# Designing a minibinder against a sigma-70 region 2 protein

The target was an RNA polymerase sigma-70 region 2 domain-containing protein from Gammaproteobacteria.

Target sequence: MTGPEAEWLQQIAAGGDARRAAVSALYRHYAARFRGYFQRRGASPADAEELCQDSFVRLVRALDRGTQVDQPRAWIWSVAQSQWLDWRRVAQPDTEDIVDWQDVQSEDDPAVRSLHLDDCVRRQFAAYTAAYPAGAQALLWASVEQFTAPEIGELLGRTPGATRQFLSEARKRVRGYLAVCQEWLDDSS

Starting binder: MSKLNRKKRALLRRARRLARNAKTPEQKERFLAAFIFAQLAIDLGFSTEKQVEAAREYVEYLAKQ

Backbone model:
């Protein structure tokens, strides 16, 4: 079900008498959610507030440039994500995940196994996406964008409970498609 | 936390980071698929260090493409 976001974005883009109230309504609706989003990803409370404010600046600037918004809720969250990615490139080094991998040696050529895995996983996930495009989109939001079930529910027009069920079913199905690829992880020599 | 569990978590963080940083929709889908496959490996009883290392090598192979 469409929420008020489309009207708010339209009013902001138009620049008329309703713009200030629309910015305030959008901020009231999303500010705490944006702060939570940034804090879940490791921002301090102070940094999360700055990221939130900068996201709204970015949002208004994009609308002033005439950005066309086909899916208001998804677009609003994409602005926050873009702000996070820009901030994170400065703040977070890739070396935080240092793990000792010296203990294991493969007897097979790793490049050959990985080529077969890539081929299998790509083909099976493409088949899944063709059959269940809404499921694939929801998995992207949950797994990569790390949206919560309530946030995904807003994008889908579902309750949080229905969204959790939808995600559970989407995961079950994609596991069925990818399970065949597990055989490439075994050493068959 | 066990050494193997730290390796599993590191694998998932690496695969997710690659997907977030992907520059094209095609690369993003490829890394999303790899991330979900890695979760499957953990959830369906991937318990050997060899299998986790093979999955890690796969993720690093993708990163080099």
């Amino acid at each position: 079900m469409t929420g008020p976001e489309a009207e708010w974005l339209q009013q902001i883009a138009a620049g008329g008498d309703a713009r200030r109230a629309a910015v305030s309504a959008l901020y009231r609706h999303y500010a705490a959610r944006f702060r939570g989003y940034f804090q879940r990803r490791g921002a301090s409370p102070a940094d999360a507030e700055e990221l939130c404010q900068d996201s709204f600046v970015r949002l208004v600037r994009a609308l002033d440039r005439g950005t066309q918004v086909d899916q208001p809720r998804a677009w609003i969250w994409s602005v926050a994500q873009s702000q996070w990615l820009d901030w994170r490139r400065v703040a977070q080094p890739d070396t935080e995940d240092i793990v000792d991998w010296q203990d294991v040696q493969s007897e097979d050529d790793p490049a050959v196994r990985s080529l077969h895995l890539d081929d299998c996983v790509r083909r099976q996930f493409a088949a899944y996406t063709a059959a269940y495009p809404a499921g694939a989109q929801a998995l992207l939001w949950a797994s990569v964008e790390q949206f919560t079930a309530p946030e995904i529910g807003e994008l889908l027009g579902r309750t949080p409970g229905a969204t959790r069920q939808f995600l559970s079913e989407a995961r079950k199905r994609v596991r069925g498609y990818l399970a065949v690829c597990q055989e490439w992880l075994d050493d068959s020599s | 936390m066990s050494k193997l569990n730290r390796k599993k978590r590191a694998l998932l963080r690496r695969a997710r980071r690659l997907a977030r940083n992907a520059k094209t929709p095609e690369q993003k889908e490829r890394f999303l698929a790899a991330f979900i496959f890695a979760q499957l490996a953990i959830d369906l009883g991937f318990s050997t260090e060899k299998q986790v290392e093979a999955a890690r090598e796969y993720v690093e192979y993708l990163a080099k493409q």

All structures and changes in binding described here came from a computer model assessing predicted interfaces, and none was measured.

## The outer helices and the Asp118 region

The first mutant combined Lys7 to Glu with Tyr61 to Arg. In the binder's first helix, Lys7 had rested against target Val99 and Trp101, while Tyr61, in the third, lay across target Ser114, Leu115 and Asp118. The pair was predicted to be severely damaging. Glu7 made no lasting contact, Arg61 only grazed target Ala111 and Ser114, and binder Glu57 lost its salt bridge to target Arg113. Both positions gave up packing, so neither could be blamed alone.

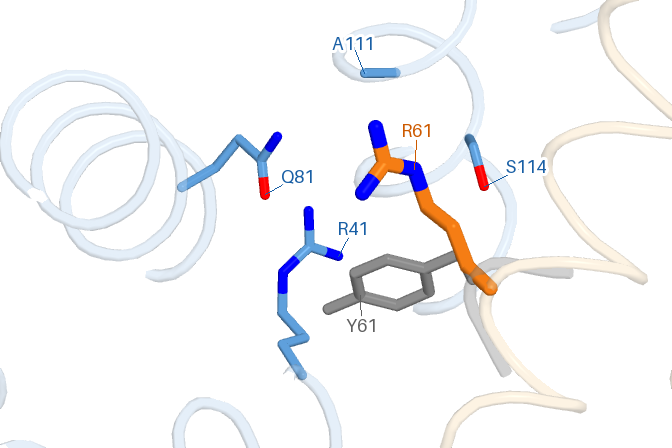
Tyr61 to Arg near target Ala111 and Ser114, with the old binder overlaid on the new pose, the old side chain gray, the new one orange and target residues blue. Each close-up shows one of several predicted models, with close polar atoms joined by dashes; only those that persist from model to model count as bonds in the text.

Next came Arg17 to Ala with Ala55 to Lys. The old residues had only brushed the target, at Asp94 and Leu185 respectively. The calculation strongly disfavored this mutant. Ala17 had no steady partner, and although Lys55 formed a salt bridge with target Asp118, the binder moved and lost contacts with target Leu140, Gln146 and Gln182. The new ion pair apparently could not pay for that rearrangement.

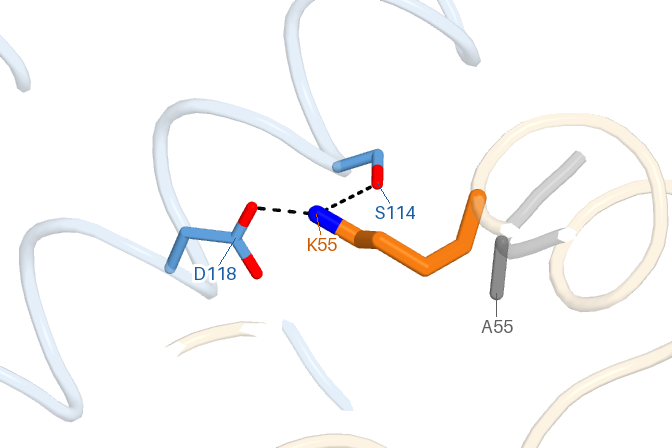
Ala55 to Lys beside target Ser114 and Asp118, with the old binder overlaid on the new pose.

Arg13 to Tyr was then paired with Arg30 to Ser. Arg13 had formed a salt bridge with target Asp97. Arg30, in the middle helix, had formed one with target Asp118 while lying against the similarly charged Arg122. The result was a poorer predicted binder. Ser30 hydrogen-bonded to Arg122, but Tyr13 found no stable contact, and binder Arg20 lost its hydrogen bond to target Gln146. Giving up the salt bridges may have outweighed any relief from charge repulsion.

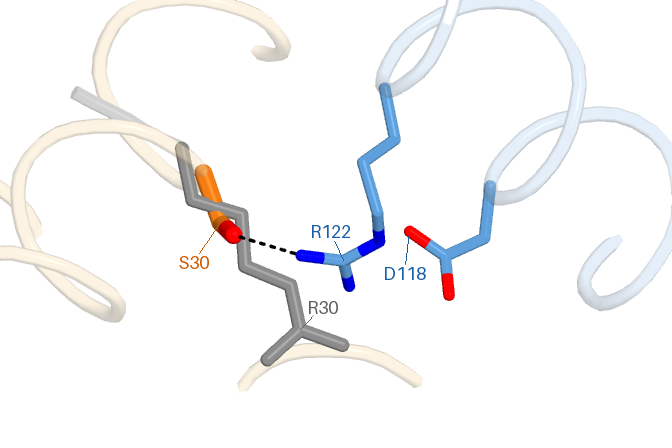
Arg30 to Ser with target Asp118 and Arg122.

Ala55 to Glu, made alone, revisited the small residue at the edge of target Leu185. It was predicted to be very damaging. Glu55 engaged nothing consistently, and the binder again shifted, losing contacts with target Val174, Gln182 and Asp186. Since mutants with either charge here were displaced, the position probably has little room for a long, charged side chain.

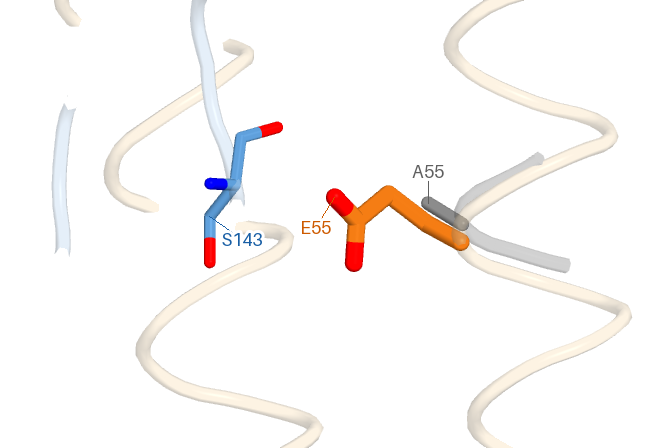
Ala55 to Glu with target Ser143, the old binder overlaid on the new pose.

## The first helix and the Ser143–Val144 patch

Arg13 to Tyr was also tested by itself, again replacing the partner of target Asp97. This was a better predicted binder and became the working design. The ring settled against target Glu96, perhaps offering a broader packing surface than a flexible arginine. Binder Phe46 gained contact with target Gln182 as Leu40 lost it, and binder Phe37 drew away from target Leu178. The result pointed to Ser30 as the likely liability in the earlier pair.

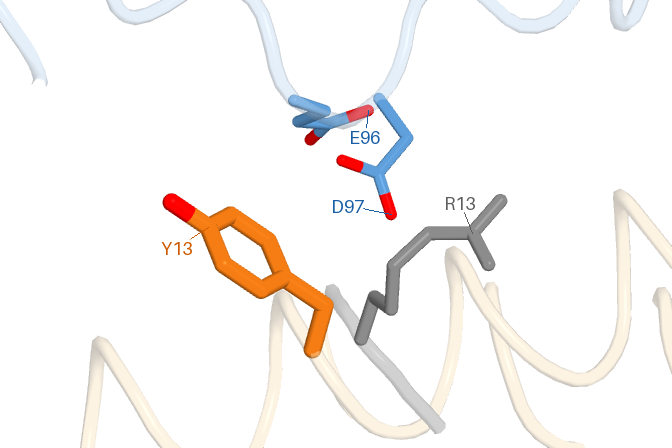
Arg13 to Tyr with target Glu96 and Asp97.

With Tyr13 in place, Ala19 to Arg enlarged a residue that sat against target Val144. The calculation disfavored it. Arg19 kept that contact and hydrogen-bonded to the backbone of target Ser143, but the binder shifted. Its Arg16 lost the bond to that same backbone, while its Phe35 and Lys28 lost their packing. The longer side chain seemed to displace existing interactions.

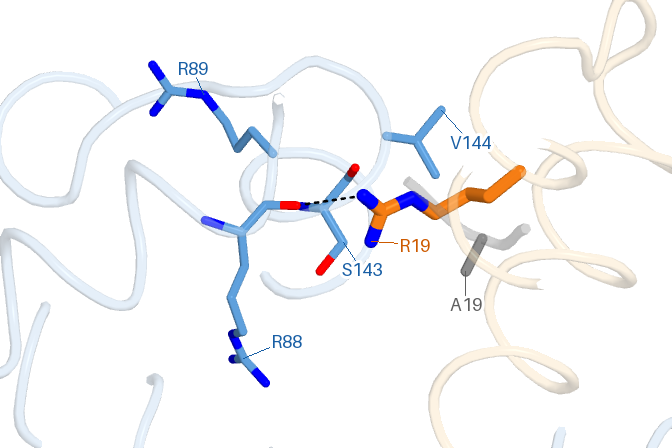
Ala19 to Arg among target Arg88, Arg89, Ser143 and Val144.

## The middle helix and its surroundings

Glu29 to Met removed a charge from a residue lying against target Phe125. The substitution was predicted to be damaging. Met29 still touched Phe125, and binder Phe37 and Leu40 even recovered their contacts with target Leu178 and Gln182. Methionine ordinarily suits an aromatic neighbor, and the contacts did not explain this result.

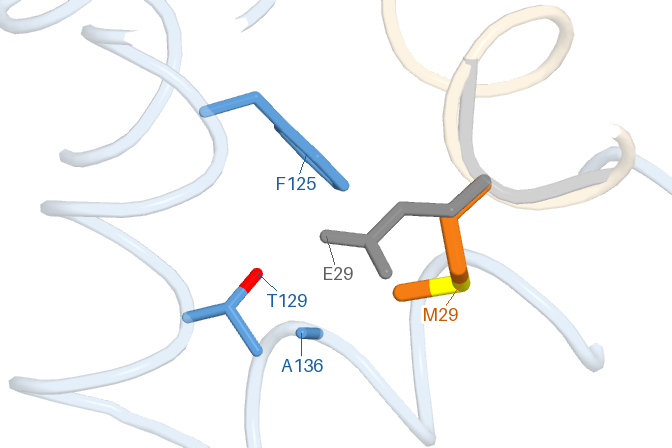
Glu29 to Met near target Phe125, Thr129 and Ala136, with the old binder overlaid on the new pose.

Gln39 to Asp and Lys64 to Arg changed residues that had no regular contact with the target. Together they gave a poorer predicted binder. Neither replacement reached the target, although binder Phe46 left target Gln182 and Phe37 regained Leu178. Any cost was probably indirect; aspartate, for example, supports a helix less well than glutamine.

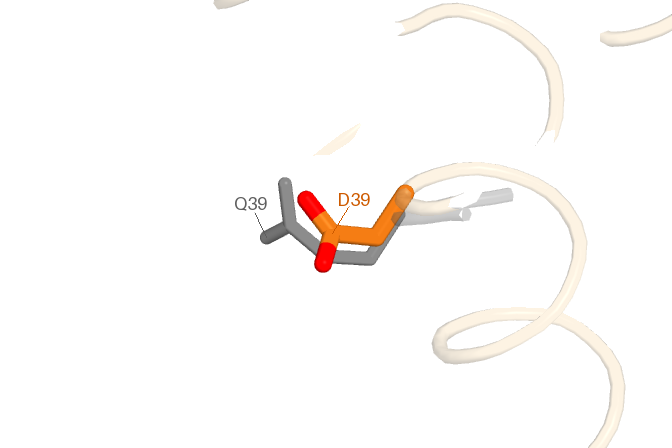
Gln39 to Asp, with no target residue close enough to be drawn.

Phe35 to Val shrank a side chain that leaned on target Ser143. The calculation disfavored this by a wide margin. Val35 still reached Ser143, so the contacts alone did not account for so large a drop. The ring may have filled space or supported the binder's fold in a way that small, beta-branched valine could not.

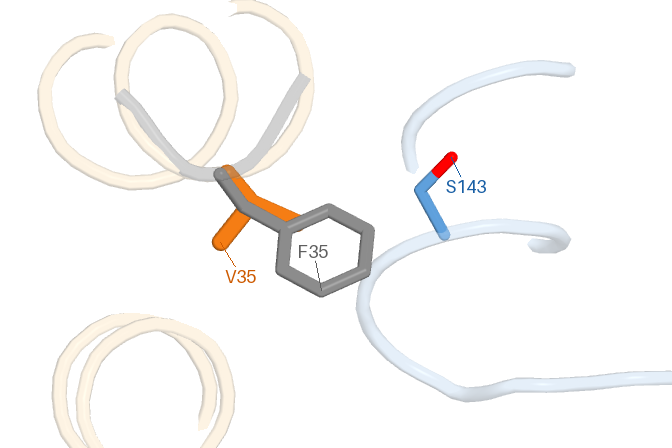
Phe35 to Val beside target Ser143, with the old binder overlaid on the new pose.

Another mutant joined Leu40 to Val with Glu53 to Arg. Leu40 had touched target Arg175 and Leu178, and Glu53 had touched target Val104. The combination was predicted to be advantageous, and both substitutions entered the working design. Val40 retained only Arg175, while Arg53 stayed against Val104 and hydrogen-bonded to its backbone. Binder Lys7 gained a salt bridge to target Asp103, and Tyr13 a hydrogen bond to target Asp94, though binder Glu49 also came close to Asp103. A positive charge plausibly suited this acidic stretch, but neither substitution was tested separately.

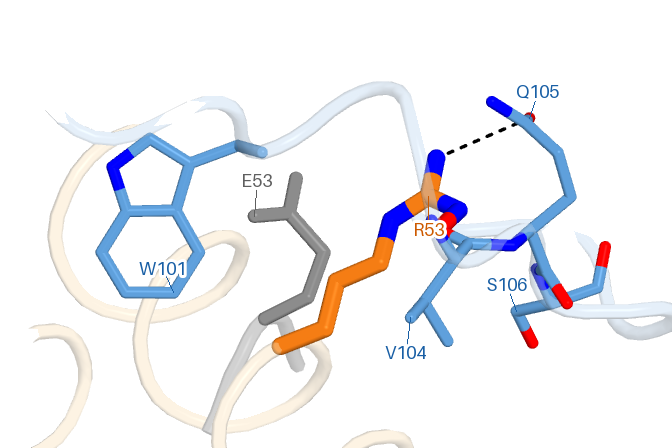
Glu53 to Arg beside target Trp101, Val104, Gln105 and Ser106.

Phe37 to Lys replaced a ring nestled among target Leu117, Val121, Cys181, Gln182 and Leu185. The mutant was a far poorer predicted binder, and the model could not place it on the target with confidence. A charged amine would be costly to bury in this largely nonpolar pocket, which suggested that the phenylalanine served as an anchor.

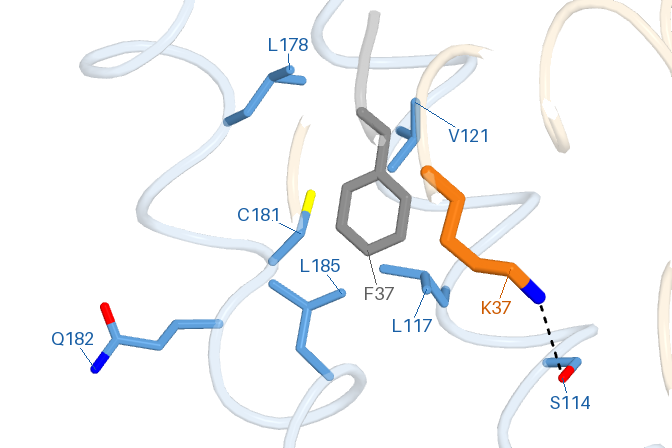
Phe37 to Lys with target Leu117, Val121, Leu178, Cys181 and Leu185.

Ala19 to Leu and Ala33 to Leu added bulk where the alanines met target Val144 and Phe125, respectively. This was predicted to be highly damaging. Leu19 stayed on Val144 and Leu33 spread across target Val121, Arg122 and Phe125, but binder Tyr13 lost target Asp94 and Glu96, and Lys7 lost its salt bridge. Despite some added packing elsewhere, one or both leucines may have wedged the surfaces out of their earlier fit.

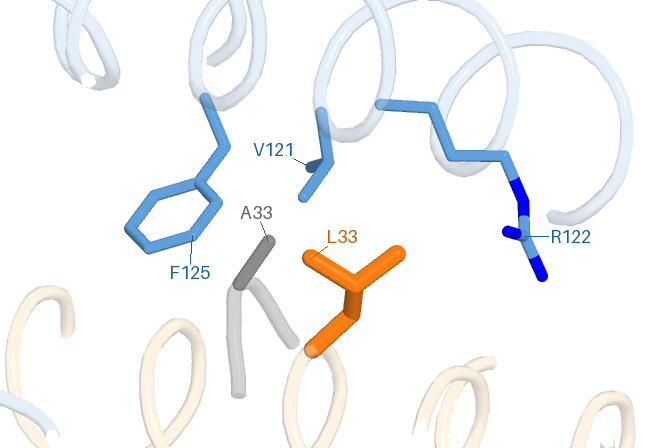
Ala33 to Leu against target Val121, Arg122 and Phe125.

## The third helix and the Trp101 region

Leu11 to Ile was combined with Tyr61 to Gly. Leu11 had just skimmed target Trp101, whereas Tyr61 covered target Ser114, Leu115 and Asp118. The calculation heavily disfavored the pair. Neither new residue held a contact, and binder Lys7 and Tyr13 again lost their acidic partners. Glycine removes the whole side chain and tends to loosen a helix, making it a plausible contributor.

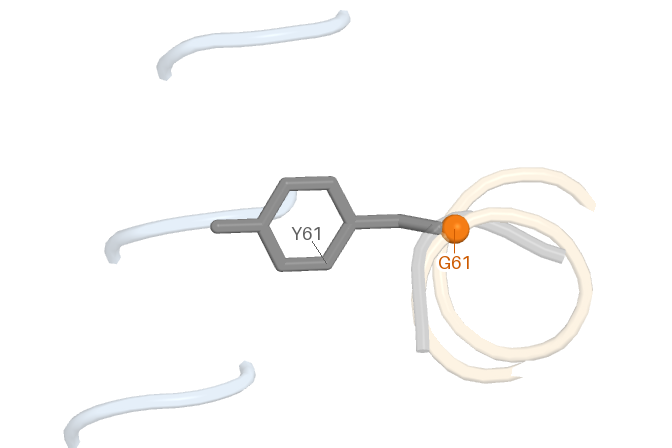
Tyr61 to Gly, with the old binder overlaid on the new pose and no target residue near enough to be drawn.

Leu11 to Ile, beside target Trp101, appeared again with Gln51 to His. Gln51 had touched target Leu185 and hydrogen-bonded to Asp186. This mutant was a poorer predicted binder. His51 preserved those interactions and Ile11 now rested on Trp101, yet binder Lys7 lost target Val99 and Asp103, and Tyr13 its bond to Asp94. The losses suggested trouble along the first helix.

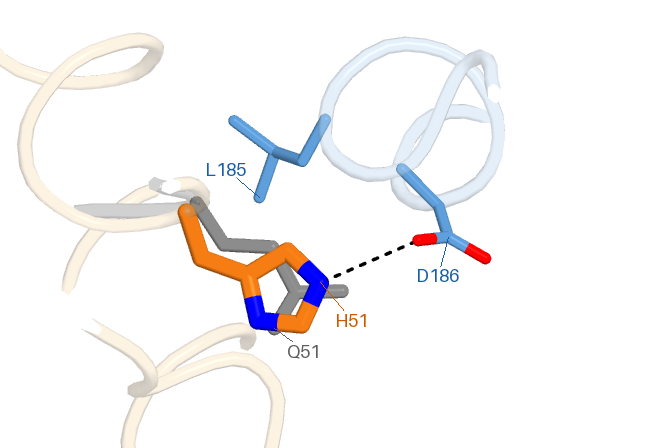
Gln51 to His with target Leu185 and Asp186.

Arg56 to Lys kept the positive charge on a residue lying against target Trp101. It was predicted to be tolerated, with no real gain, so the working design kept Arg56. Lysine maintained the contact, presumably because either long side chain can lie along the ring. Binder Tyr13 and Arg17 lost their polar links to target Asp94 at little apparent cost.

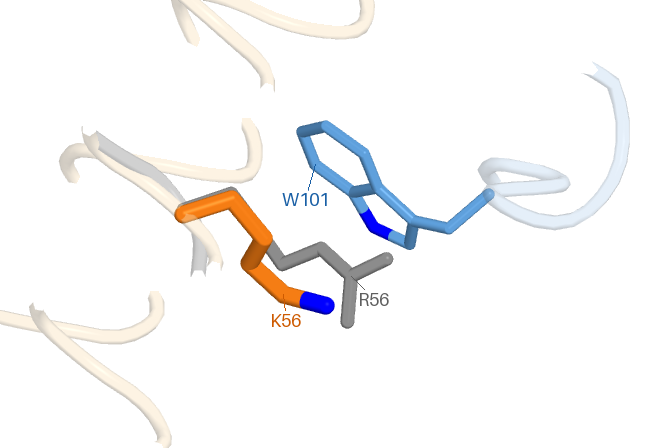
Arg56 to Lys against target Trp101.

Glu57 to Asn shortened and neutralized a residue touching target Pro110. The calculation rated the mutant about level with the working design, and it was not carried forward. Asn57 switched to target Asp109 and hydrogen-bonded to it, perhaps offsetting the packing lost at Pro110 and, elsewhere, at target Leu85 and Trp101.

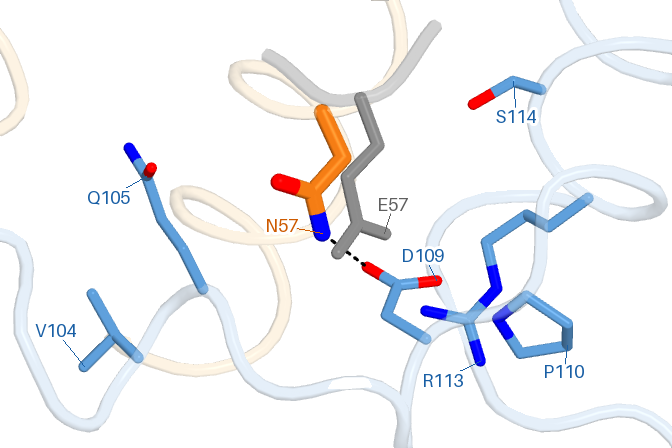
Glu57 to Asn near target Asp109, Pro110 and Arg113.

Leu11 to Ile was then made alone, isolating the residue at the fringe of target Trp101. It was predicted to be damaging. Ile11 held no steady contact, and binder Lys7 and Tyr13 suffered the same losses as in the His51 mutant. Branching near the backbone may have altered how the first helix sat. Isoleucine could therefore explain that mutant's decline, while the steeper fall with Gly61 suggested an additional cost from removing the tyrosine.

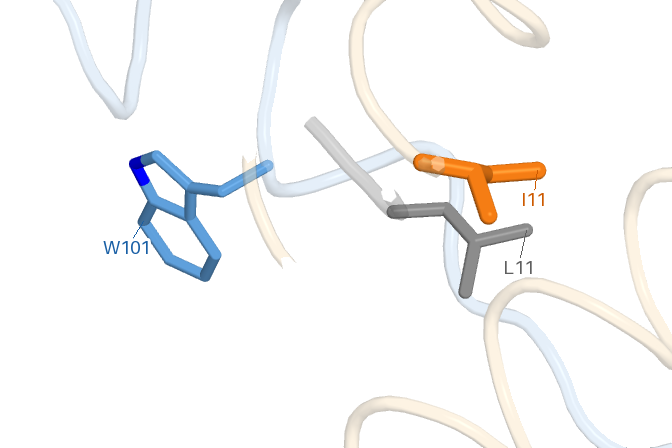
Leu11 to Ile next to target Trp101.

Lys7 to Phe was paired with Ala54 to Tyr. Lys7 had lain against target Val99 and Trp101 and formed a salt bridge with Asp103, while Ala54 touched target Arg113 and Leu185. The calculation disfavored the combination. Phe7 met target Val99 and Val104, giving up Trp101 and the salt bridge, and Tyr54 reached only the same partners as alanine. Extra packing near target Ala179 and Leu185 apparently did not compensate, though either substitution could have been responsible.

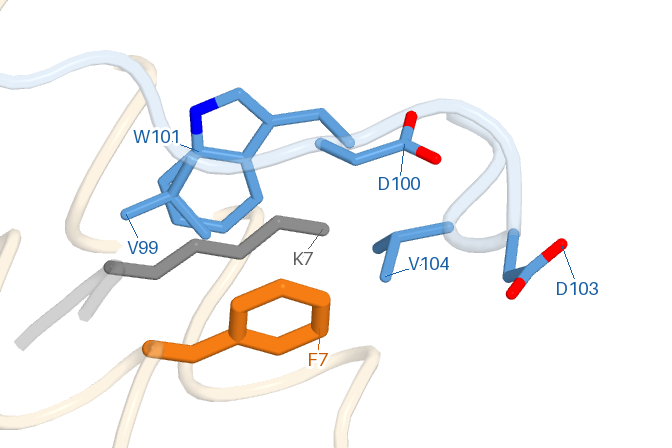
Lys7 to Phe among target Val99, Trp101, Asp103 and Val104.

## What the target wants from a binder

The best design overall carried Arg13 to Tyr, Leu40 to Val and Glu53 to Arg. It was a better predicted binder than the starting sequence, with a confidently modelled interface.

Final binder: MSKLNRKKRALLYRARRLARNAKTPEQKERFLAAFIFAQVAIDLGFSTEKQVRAAREYVEYLAKQ

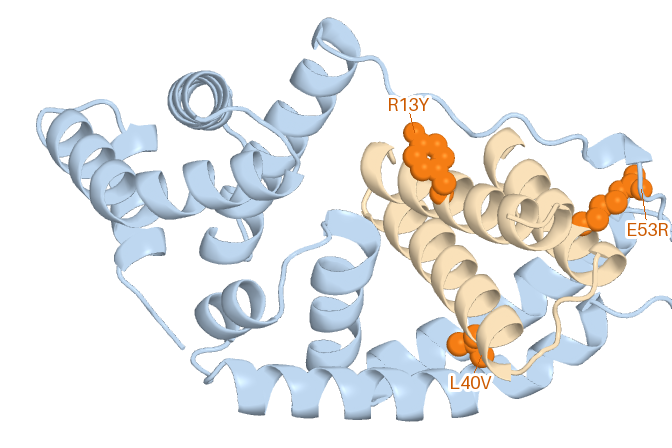
The final complex, with the target pale blue, the binder pale orange and the side chains that differ from the start shown as orange spheres.

The predictions favored a nonpolar center on the binder's middle helix. Phe37 filled the pocket formed by target Leu117, Val121 and Leu185, and Phe35 was much preferred to valine beside target Ser143. Binder Leu32 and Ile36 met the surface around target Phe125, and Tyr58 lay along Ser114 to Val121, though these positions were never varied. Tyr61 and Arg30 appeared worth keeping beside target Asp118.

Along the target's acidic stretch from Asp94 to Val104, the predictions favored tyrosine at binder position 13 and leucine over isoleucine at 11. Lys7 and Arg53 also appeared to suit this region, with Arg53 supported only in combination with Val40. Binder position 56 accepted lysine and 57 accepted asparagine.

The calculation disfavored placing a charge at binder position 37, enlarging Ala19 or Ala55, and replacing Glu29 with methionine. Extra bulk at Ala33 and Ala54 was also suspect, although tested only in pairs. Throughout, a new hydrogen bond, salt bridge or nonpolar contact was no guarantee of better predicted binding, especially when it disturbed the existing fit.